How does a small protein grip a surface where flat aromatic rings lie among lysines and glutamates? Rings offer nonpolar area to cover, but any charged or polar group buried along with them needs a partner to replace the water it loses. That is the problem posed by this site on a lipocalin-like domain-containing protein from Bacteroidota. All the structures and binding outcomes here come from computation, and none has been measured.

Target sequence: MKRIILIAAVCIISTNLFSQTYKLETIFSDKVSETYLSHWKVIESTEENNINTFSLWGYQLYFDDWAKGAYETKYFKGNAKETFRFLTEINQFSEEYKNEDKVVTHIQGVQVRTMKQLGFKYTLVYDKENKVVCMFNQKQWQEMLNQFISYCDEMRIDYKL

Starting design, a 76-residue minibinder: MVSKESLEALQRLLEKDYDDLSEEDVLMKKIRLVAAFIRRHGVDKGKAFGFKVSKNKYAVVYKKNGYIIVAVVRVN

The predicted pose of the binder on its target:
């Protein structure tokens, strides 16, 4: 009644009805933190304005329960070259300060910080409001960059500065 | 199997109006919500999620060959 569209079977066979079609490519994912590096790629469009961006983002639930509430966290958004620079600079920062705690920098306007706790070493990337962090060790940041490079090479996307 | 409560919560989130956001921002916000839901719970083959983007546009989100596909439908 007040629900216009339900989660249901949708038989959309003809693409002629669509003004835009996008494909979500997941470049990196971490299941524990529910954080993803994604590429939204337009496949087909008759519209002038199309989304074609890379995003580092998270989506988390309070108490692992949709009914208790959910929240989206946005850490970074950019084109391929901006994303390459962002990930490269994070990796350089992580390596340079790998043995230091609470070092703070800003990379493309995003707050980034080191954390050292009980022998574990992390680099924290803050969301736009500086309230929530995604937290990965050096190996995870390196893997994210490597998967980004591999994705761009496979897709023939020019990411080099 | 996805619980009834989780589906109902998703529907409430998808039915929200965001009068202060552009059409593009609404689309992206709801796409990310559905993508997060699919990643946690999956989606059966041949099933899809639908939501309103604007007065004249709806979106359908489904899985094809392991990829999440978003199709925007203009209703005139």
């Amino acid at each position: 009644m007040k629900r216009i569209i339900l989660i249901a079977a949708v038989c959309i066979i003809s693409t002629n009805l669509f003004s835009q079609t996008y494909k979500l490519e997941t470049i990196f994912s971490d299941k524990v933190s529910e954080t993803y590096l994604s590429h939204w790629k337009v496949i087909e469009s008759t519209e002038e304005n199309n989304i074609n961006t890379f995003s580092l983002w998270g989506y988390q639930l309070y108490f692992d329960d949709w009914a208790k509430g959910a929240y989206e966290t946005k850490y970074f958004k950019g084109n391929a070259k901006e994303t390459f620079r962002f990930l490269t600079e994070i990796n350089q920062f992580s390596e340079e300060y790998k043995n230091e705690d609470k070092v703070v920098t800003h990379i493309q306007g995003v707050q980034v910080r080191t954390m050292k706790q009980l022998g574990f070493k992390y680099t924290l990337v803050y969301d736009k409001e500086n309230k929530v962090v995604c937290m990965f060790n050096q190996k995870q940041w390196q893997e994210m960059l490597n998967q980004f490079i591999s994705y761009c090479d496979e897709m023939r996307i020019d990411y080099k500065l | 199997m996805v619980s009834k409560e989780s589906l109902e919560a998703l529907q409430r989130l998808l039915e929200k109006d965001y009068d202060d956001l552009s059409e593009e921002d609404v689309l992206m916000k709801k796409i990310r919500l559905v993508a997060a839901f699919i990643r946690r719970h999956g989606v059966d083959k041949g099933k899809a999620f639908g939501f309103k983007v604007s007065k004249n546009k709806y979106a359908v989100v489904y899985k094809k060959n392991g990829y999440i596909i978003v199709a925007v439908v203009r209703v005139n």

At the start, the binder's second helix lies across target Trp40, Trp57 and Tyr59, its first helix meets target Trp66, and its third strand pairs with the target backbone between Ser19 and Leu24. Each mutant is made from the best design so far and compared with it. Mutations are always in the binder, and target residues are identified as such.

What happens with Glu5→Lys + Glu15→Gln + Arg32→Gln + Ala71→Glu?

Result: The modelled interaction gets stronger, and all four mutations are carried forward. Arg32, in the second helix, formed a salt bridge with target Glu72 but sat close to the like charge of target Lys74. Neutral Gln32 rests against target Trp40 and Trp57, plausibly relieving that repulsion. Lys5 makes no steady contact, Gln15 only grazes target Lys2 and Arg3, and Glu71 still meets target Phe18. The binder also shifts, letting Asp25 pair with target Lys77, so no single mutation can take the credit.

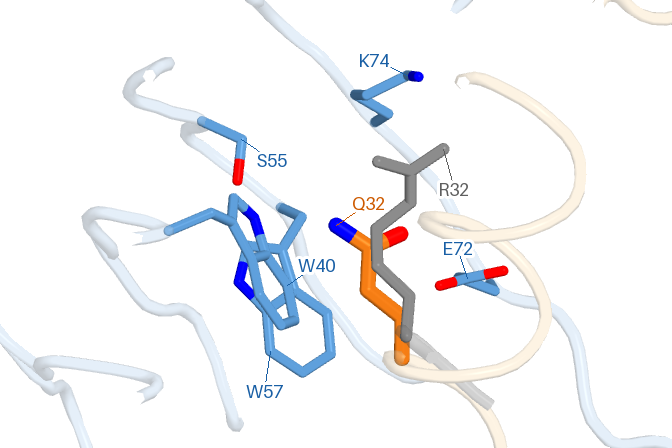
Arg32→Gln beside target Trp40, Trp57, Glu72 and Lys74, with the old side chain gray, the new one orange and target residues blue. Only one of the repeated predictions is pictured each time, with dashes for its possible hydrogen bonds; the text follows the consensus of the predictions, so the two can differ.

How does Ser6→Glu, in the first helix, fare?

Result: It ranks lower and is dropped. Ser6 brushed target Trp66, whereas the longer, charged glutamate finds no steady partner. Binder Leu13 and Leu33 gain contacts with target Ala70 and Glu72, so the contacts leave the decline largely unexplained.

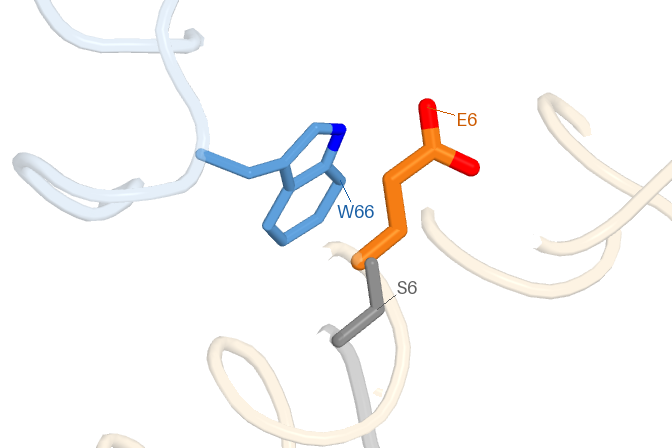
Ser6→Glu near target Trp66.

What does Leu10→Thr + Asp17→Ser do?

Result: Computed binding goes down sharply, and the mutant cannot be placed reliably on the target. Leu10, in the first helix, lay against target Trp66, while the loop residue Asp17 had no steady contact. A shorter, more polar threonine may cover the indole poorly, though either mutation could also unsettle the binder's fold. Neither is kept.

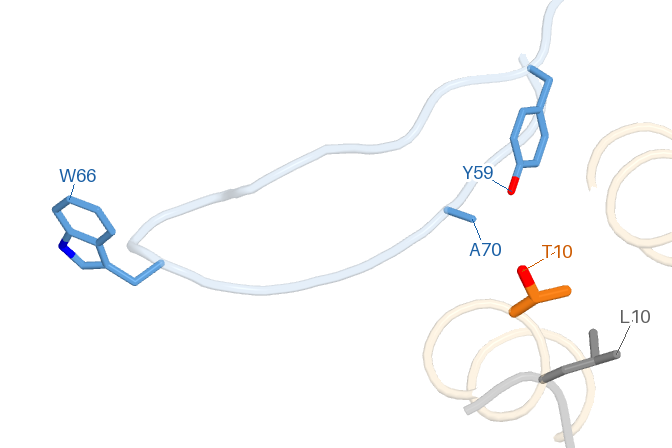
Leu10→Thr with target Tyr59, Trp66 and Ala70.

What about Leu27→Val + Arg40→Lys + Lys57→Asp + Arg74→Asn?

Result: This mutant falls far behind in the prediction and is discarded, with no dependable bound structure. In the second helix, Leu27 touched target Ile51 and Arg40 paired with target Glu34. On the strands, Arg74 paired with target Glu47, and Lys57 lay near that same acid. Removing two positive charges there and adding a negative one may be costly, but the four effects cannot be separated.

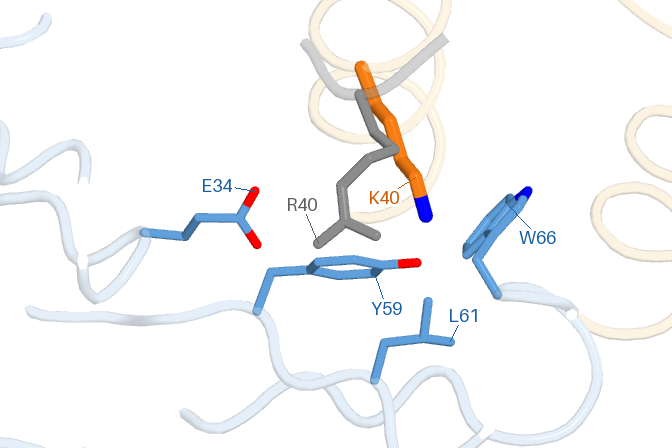
Arg40→Lys with target Glu34, Tyr59, Leu61 and Trp66, the mutant laid onto the earlier design's pose.

Where does Asp17→Pro + Lys29→Pro + Arg39→Leu + Val72→Ile rank?

Result: It ranks about level, so the best design so far stays. Pro29 gives up lysine's salt bridge with target Glu72 and touches target Lys74 instead. Leu39 keeps contact with target Tyr36 but cannot make arginine's hydrogen bond to target Thr26. Ile72 retains the backbone bond to target Gln20 and the contact with target Tyr22, while Pro17 stays off the interface. In the shifted pose Ala35 reaches target Trp57. The lost polar contacts appear dispensable here, or else are offset.

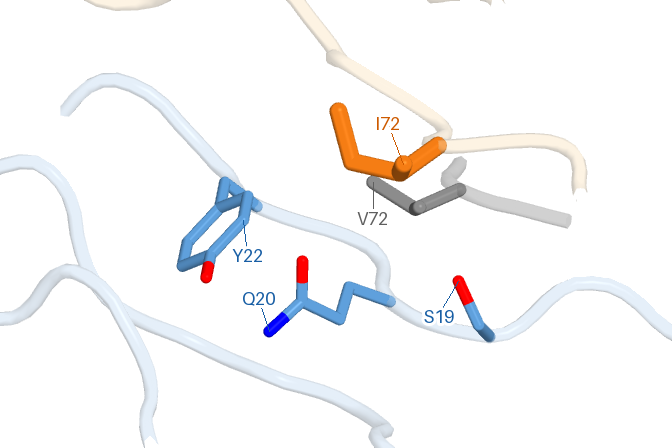
Val72→Ile beside target Ser19, Gln20 and Tyr22.

What follows from Ser6→Pro + Glu24→Ala + Arg39→Lys + Val72→Ile?

Result: The mutant underperforms badly in silico, yields no trustworthy complex and is set aside. Ile72 and the loss of Arg39 were both tolerated in the previous combination. Suspicion therefore leans toward proline, which can disturb the first helix near target Trp66, or alanine, which shortens a side chain that reached target Ile51. Lysine at 39 is not cleared either.

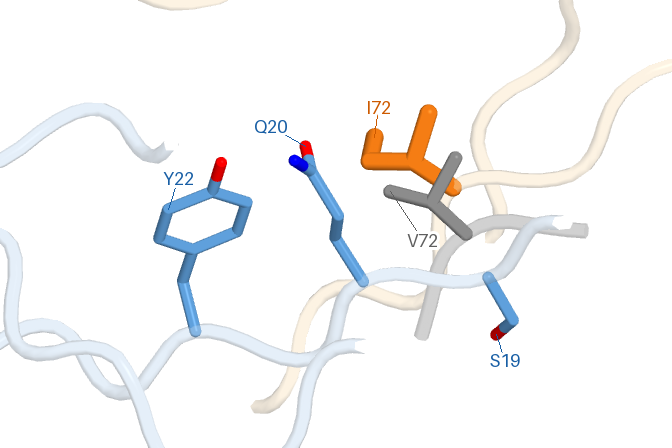
Val72→Ile in this combination, with target Ser19, Gln20 and Tyr22.

How does the design respond to Ser6→Pro + Ala36→Asn + Arg39→Lys + Arg40→Glu?

Result: The modelled interaction gets much weaker, leaving the binding mode uncertain, and nothing is retained. Ala36 sat against target Tyr59, where a larger, polar asparagine may fit poorly. Glu40 would face target Glu34 with a like charge in place of a salt bridge. Pro6 and Lys39 recur from the previous mutant and could also be responsible.

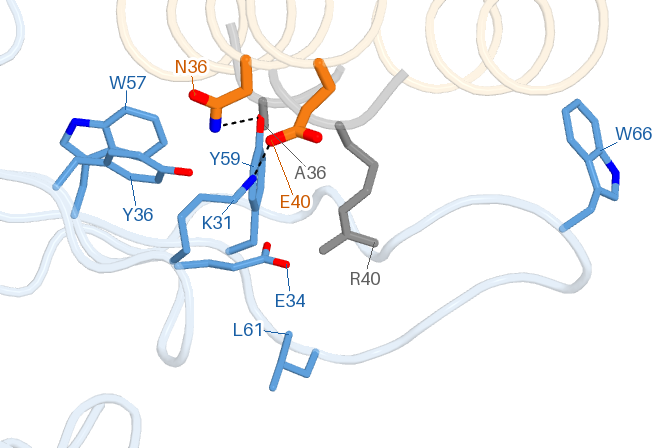
Ala36→Asn and Arg40→Glu near target Glu34, Trp57, Tyr59 and Trp66.

What is the effect of Gln15→Ile + Ile68→Pro + Glu71→Phe + Arg74→Asp?

Result: It ranks far lower and is rejected, with no convincing placement on the target. Ile68, in the third strand, made a backbone hydrogen bond with target Leu24. Proline lacks the amide hydrogen and suits strands poorly, so it probably disrupts this pairing. Asp74 would also put an acid near target Glu47. The roles of Ile15, near the target's N-terminus, and Phe71, at a position touching target Phe18, remain unknown.

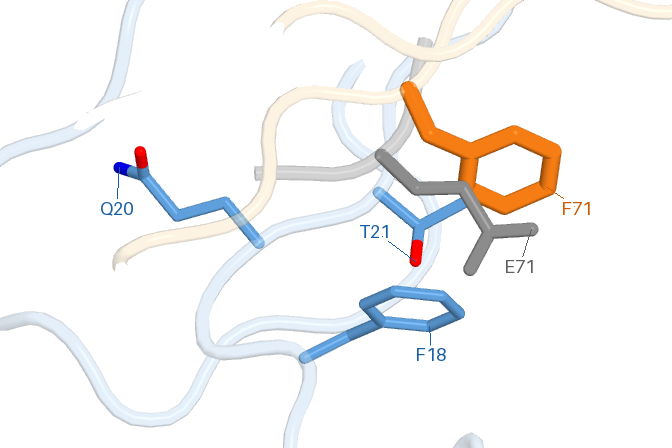
Glu71→Phe with target Phe18, Gln20 and Thr21, the mutant laid onto the earlier design's pose.

What happens with Leu13→Glu + Tyr67→Asn?

Result: Computed binding goes up, and both mutations join the best design so far. In the first helix, Leu13 lay on target Trp66, whereas Glu13 touches target Ala70. In the third strand, Asn67 meets target Lys23 just as tyrosine did. Both side chains become more polar, which could suit partly exposed positions, but the contacts do not show why the pair helps.

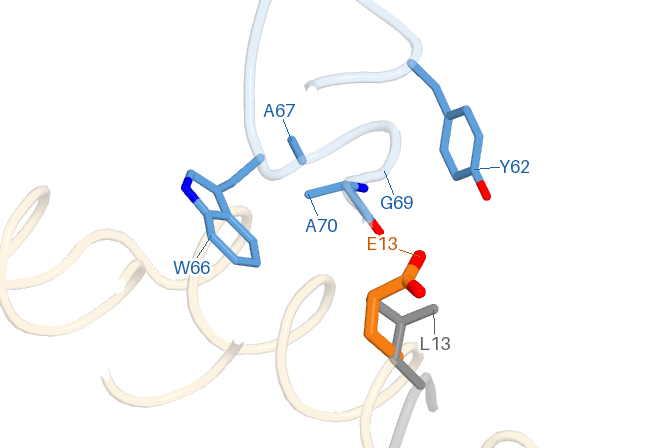
Leu13→Glu near target Tyr62, Trp66 and Ala70.

How does Lys47→Ile, in a binder loop, compare?

Result: It comes out behind in the prediction and is not kept. Lys47 had no steady target contact. Isoleucine gains one with target Arg3, and binder Val72 gains one with target Tyr22. Added contacts evidently do not guarantee a higher rank; perhaps this loop is better served by a water-loving side chain.

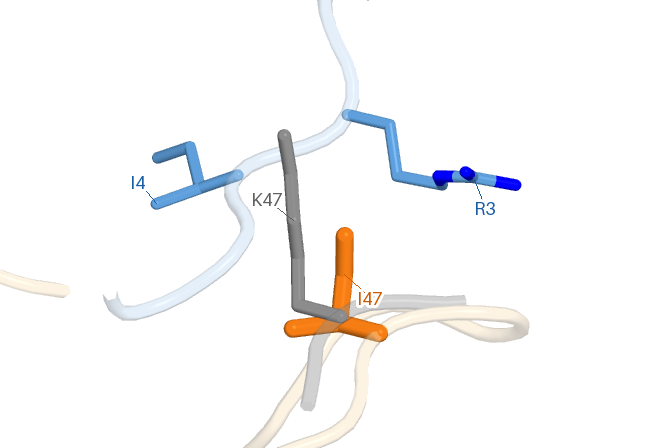
Lys47→Ile near target Arg3 and Ile4.

What does Ala36→Leu + Arg39→Glu + Arg40→Gly + Lys52→Arg do?

Result: Predicted binding drops steeply, no reliable complex emerges, and the mutant is dropped. Ala36 nestled against target Trp57 and Tyr59, where leucine may be too bulky. Arg39 hydrogen-bonded to target Ser29 and touched target Tyr36. Glycine at 40 removes the side chain that paired with target Glu34 and tends to loosen a helix. Lys52 had no steady contact, making the three helix mutations the likelier causes.

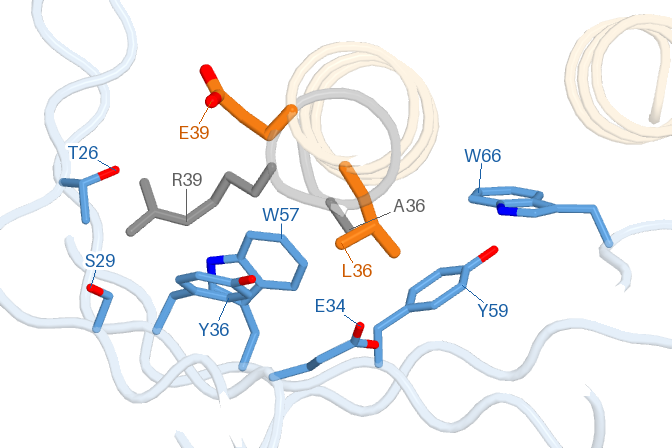
Ala36→Leu and Arg39→Glu among target Ser29, Glu34, Tyr36, Trp57 and Tyr59.

What about Glu13→Arg on its own?

Result: It ranks far lower, so Glu13 stays. Glutamate touched target Ala70, and with arginine the binder has no well-defined position. Since leucine also allowed a complex, an acid is not essential here. Arginine's length or positive charge may be the problem, although the contacts do not say which.

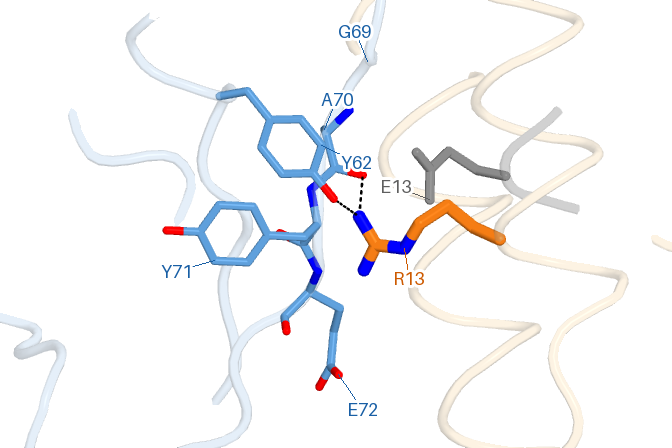
Glu13→Arg near target Tyr62, Ala70, Tyr71 and Glu72.

How does Arg40→Ala + Val60→Thr fare?

Result: The modelled interaction gets far weaker, the docking becomes unreliable, and both mutations are discarded. Alanine suits a helix but cannot replace arginine's salt bridge to target Glu34. That loss is the more obvious explanation, though Val60, a second-strand residue without steady target contact, might matter to the fold.

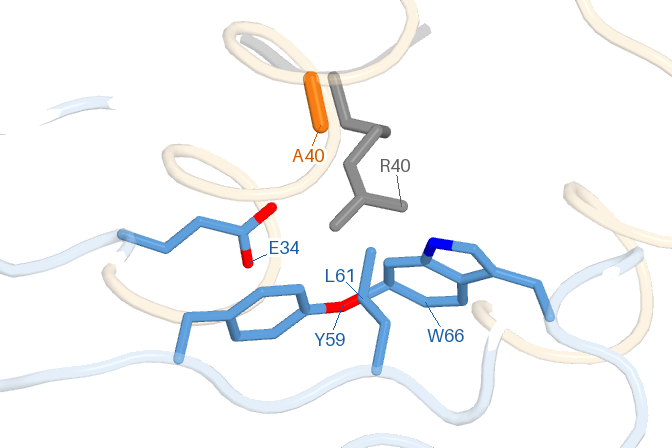
Arg40→Ala with target Glu34, Tyr59, Leu61 and Trp66.

What follows from Gln15→Pro + Lys57→Tyr?

Result: The pair underperforms heavily in silico and is set aside without a credible bound structure. By now Lys57, in the second strand, forms a salt bridge with target Glu47, which neutral tyrosine cannot reproduce. Gln15 had no steady contact, but proline could distort the first helix. Either might account for the loss.

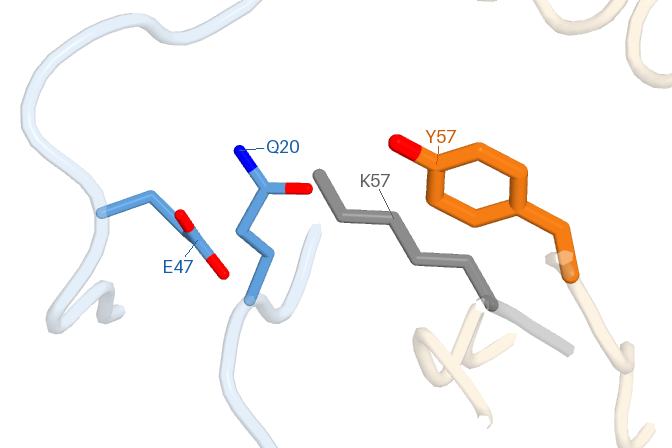
Lys57→Tyr with target Gln20 and Glu47, the mutant laid onto the earlier design's pose.

Where does Leu27→Tyr + Met28→Trp + Gln32→Thr + Arg40→Tyr rank?

Result: It ranks far below the best design so far and is rejected, its placement unresolved. Leu27 touched target Ile51, and flexible Met28 fitted against target Trp40, Ile51 and Lys77, so large rings may crowd this face. Threonine is probably too short to reproduce the hydrogen bonds from Gln32 to target Trp40, Ser55 and Glu72. Tyr40 also removes the charge that paired with target Glu34.

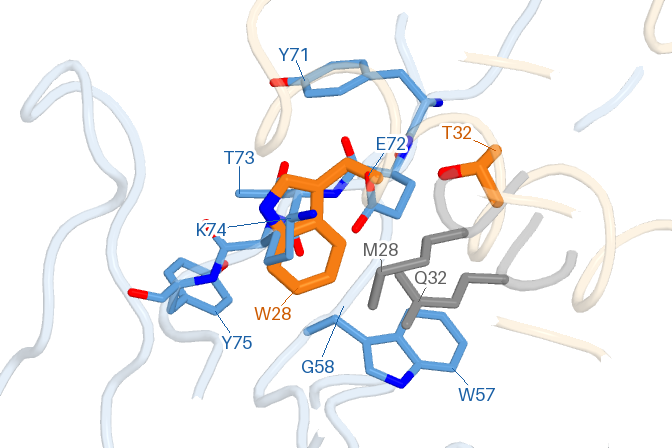
Met28→Trp and Gln32→Thr with target Trp57, Tyr71, Glu72 and Lys74, the mutant laid onto the earlier design's pose.

What is the effect of Ile31→Val, in the second helix?

Result: Computed binding goes up substantially, and Val31 is carried forward. Both side chains rest on target Trp40, and they differ by just one methylene group. The binder shifts, and its Leu27 loses contact with target Ile51. Because this is the only mutation, it earns the credit. A reasonable inference is that the smaller side chain lets the helix settle more comfortably over the indole while keeping it covered.

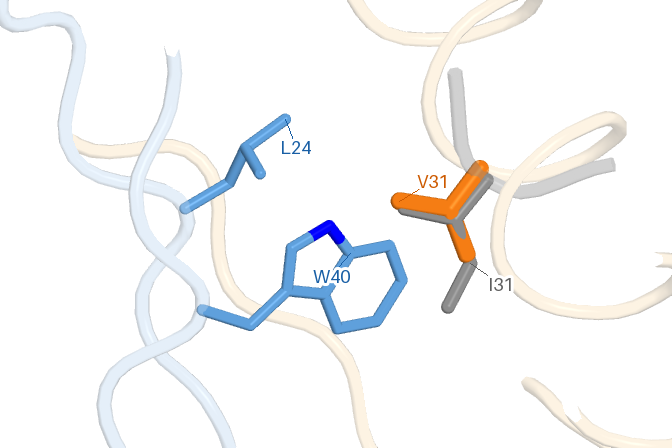
Ile31→Val beside target Leu24 and Trp40.

How does the design respond to Arg12→Tyr + Ile68→Phe?

Result: The modelled interaction gets weaker, and neither mutation is kept. Arg12, in the first helix, hydrogen-bonded to the backbone of target Trp66, but tyrosine makes no steady contact. Phe68 preserves both the backbone bond and the packing with target Leu24. As the pose moves, binder Val73 reaches target Ile12 and binder Leu33 leaves target Tyr59. The lost hydrogen bond or the extra bulk at 68 could be responsible.

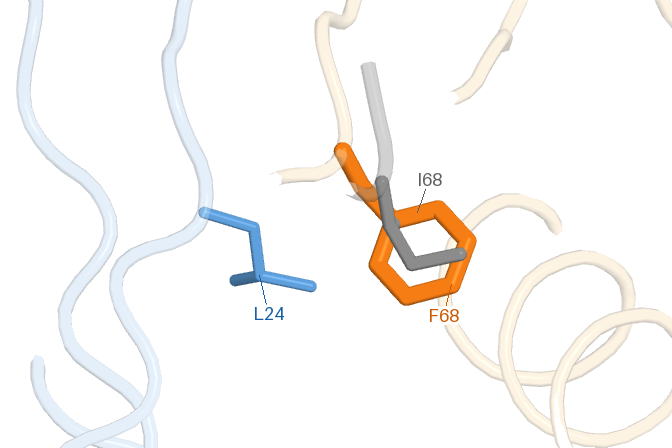
Ile68→Phe beside target Leu24.

What happens with Glu71→Asp + Arg74→Leu?

Result: Predicted binding is essentially unchanged, so the best design so far stands. In the third strand, Asp71 hydrogen-bonds to target Thr21, which glutamate only skimmed. Leu74 gives up the salt bridge to target Glu47, touches target Ser19, and makes its backbone bond to target Leu17 instead of Phe18. The first helix gains contacts with target Trp66 and Ala67, while binder Leu33 leaves target Tyr59. Gains and losses seem to balance.

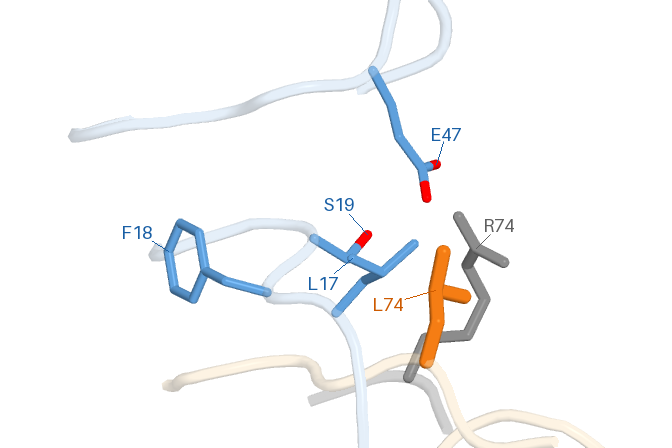
Arg74→Leu with target Leu17, Phe18, Ser19 and Glu47.

What does Arg40→Asp + Gly46→Leu do?

Result: The mutant comes out far behind in the prediction and is dropped. Arg40 paired with target Glu34 and lay against target Leu61, whereas Asp40 makes no steady contact. The binder shifts, losing links from its Glu13, Asp25 and Lys29 to target Ala70, Lys74 and Glu72, respectively. Charge repulsion is a plausible cause. Position 46 makes no steady contact before or after, but replacing a loop glycine could strain the fold.

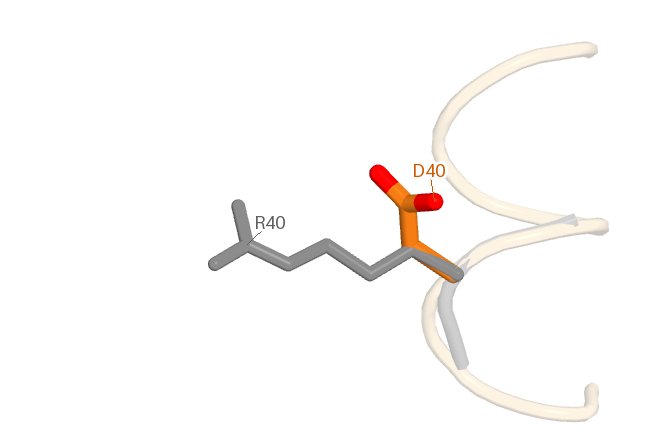
Arg40→Asp, with the old binder laid onto the new pose and no target residue close enough to be drawn.

The overall best design combines Glu5→Lys + Leu13→Glu + Glu15→Gln + Ile31→Val + Arg32→Gln + Tyr67→Asn + Ala71→Glu. It ranks far higher than the starting design, and its interface is predicted with confidence.

Final sequence: MVSKKSLEALQRELQKDYDDLSEEDVLMKKVQLVAAFIRRHGVDKGKAFGFKVSKNKYAVVYKKNGNIIVEVVRVN

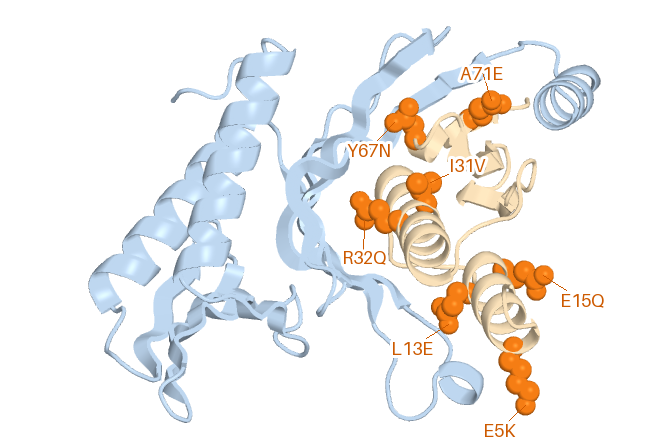
The whole final complex, with the target pale blue, the binder pale orange and side chains that differ from the start shown as orange spheres.

The predictions favor a second helix that covers the target's rings with modestly sized side chains. Binder Leu27, Met28 and Val31 lie on target Trp40, Leu33 meets target Tyr59, and Ala36 fits against target Trp57 and Tyr59. Valine in place of isoleucine at 31 is the clearest single gain. Among these residues, neutral Gln32 supplies hydrogen bonds to target Trp40, Ser55 and Glu72.

Around that center, the favored design matches charges: binder Glu24 and Asp25 face target Lys77, Asp25 also reaches target Lys74, and binder Arg40 pairs with target Glu34. Every mutant lacking Arg40 ranks far lower, although each carries other mutations too. The salt bridges from binder Lys29 and Arg74 look more negotiable. The third strand holds the target backbone through binder positions 68, 70, 72 and 74, while Arg12 and Glu13 tie the first helix to target Trp66 and Ala70.

The predictions argue directly against glutamate at binder position 6, arginine at 13 and isoleucine at 47. Less certainly, because the evidence comes from combined mutations, they discourage large rings at 27 and 28, side chains bigger than alanine at 36, acids facing target Glu34 or Glu47, and proline in the pairing strand.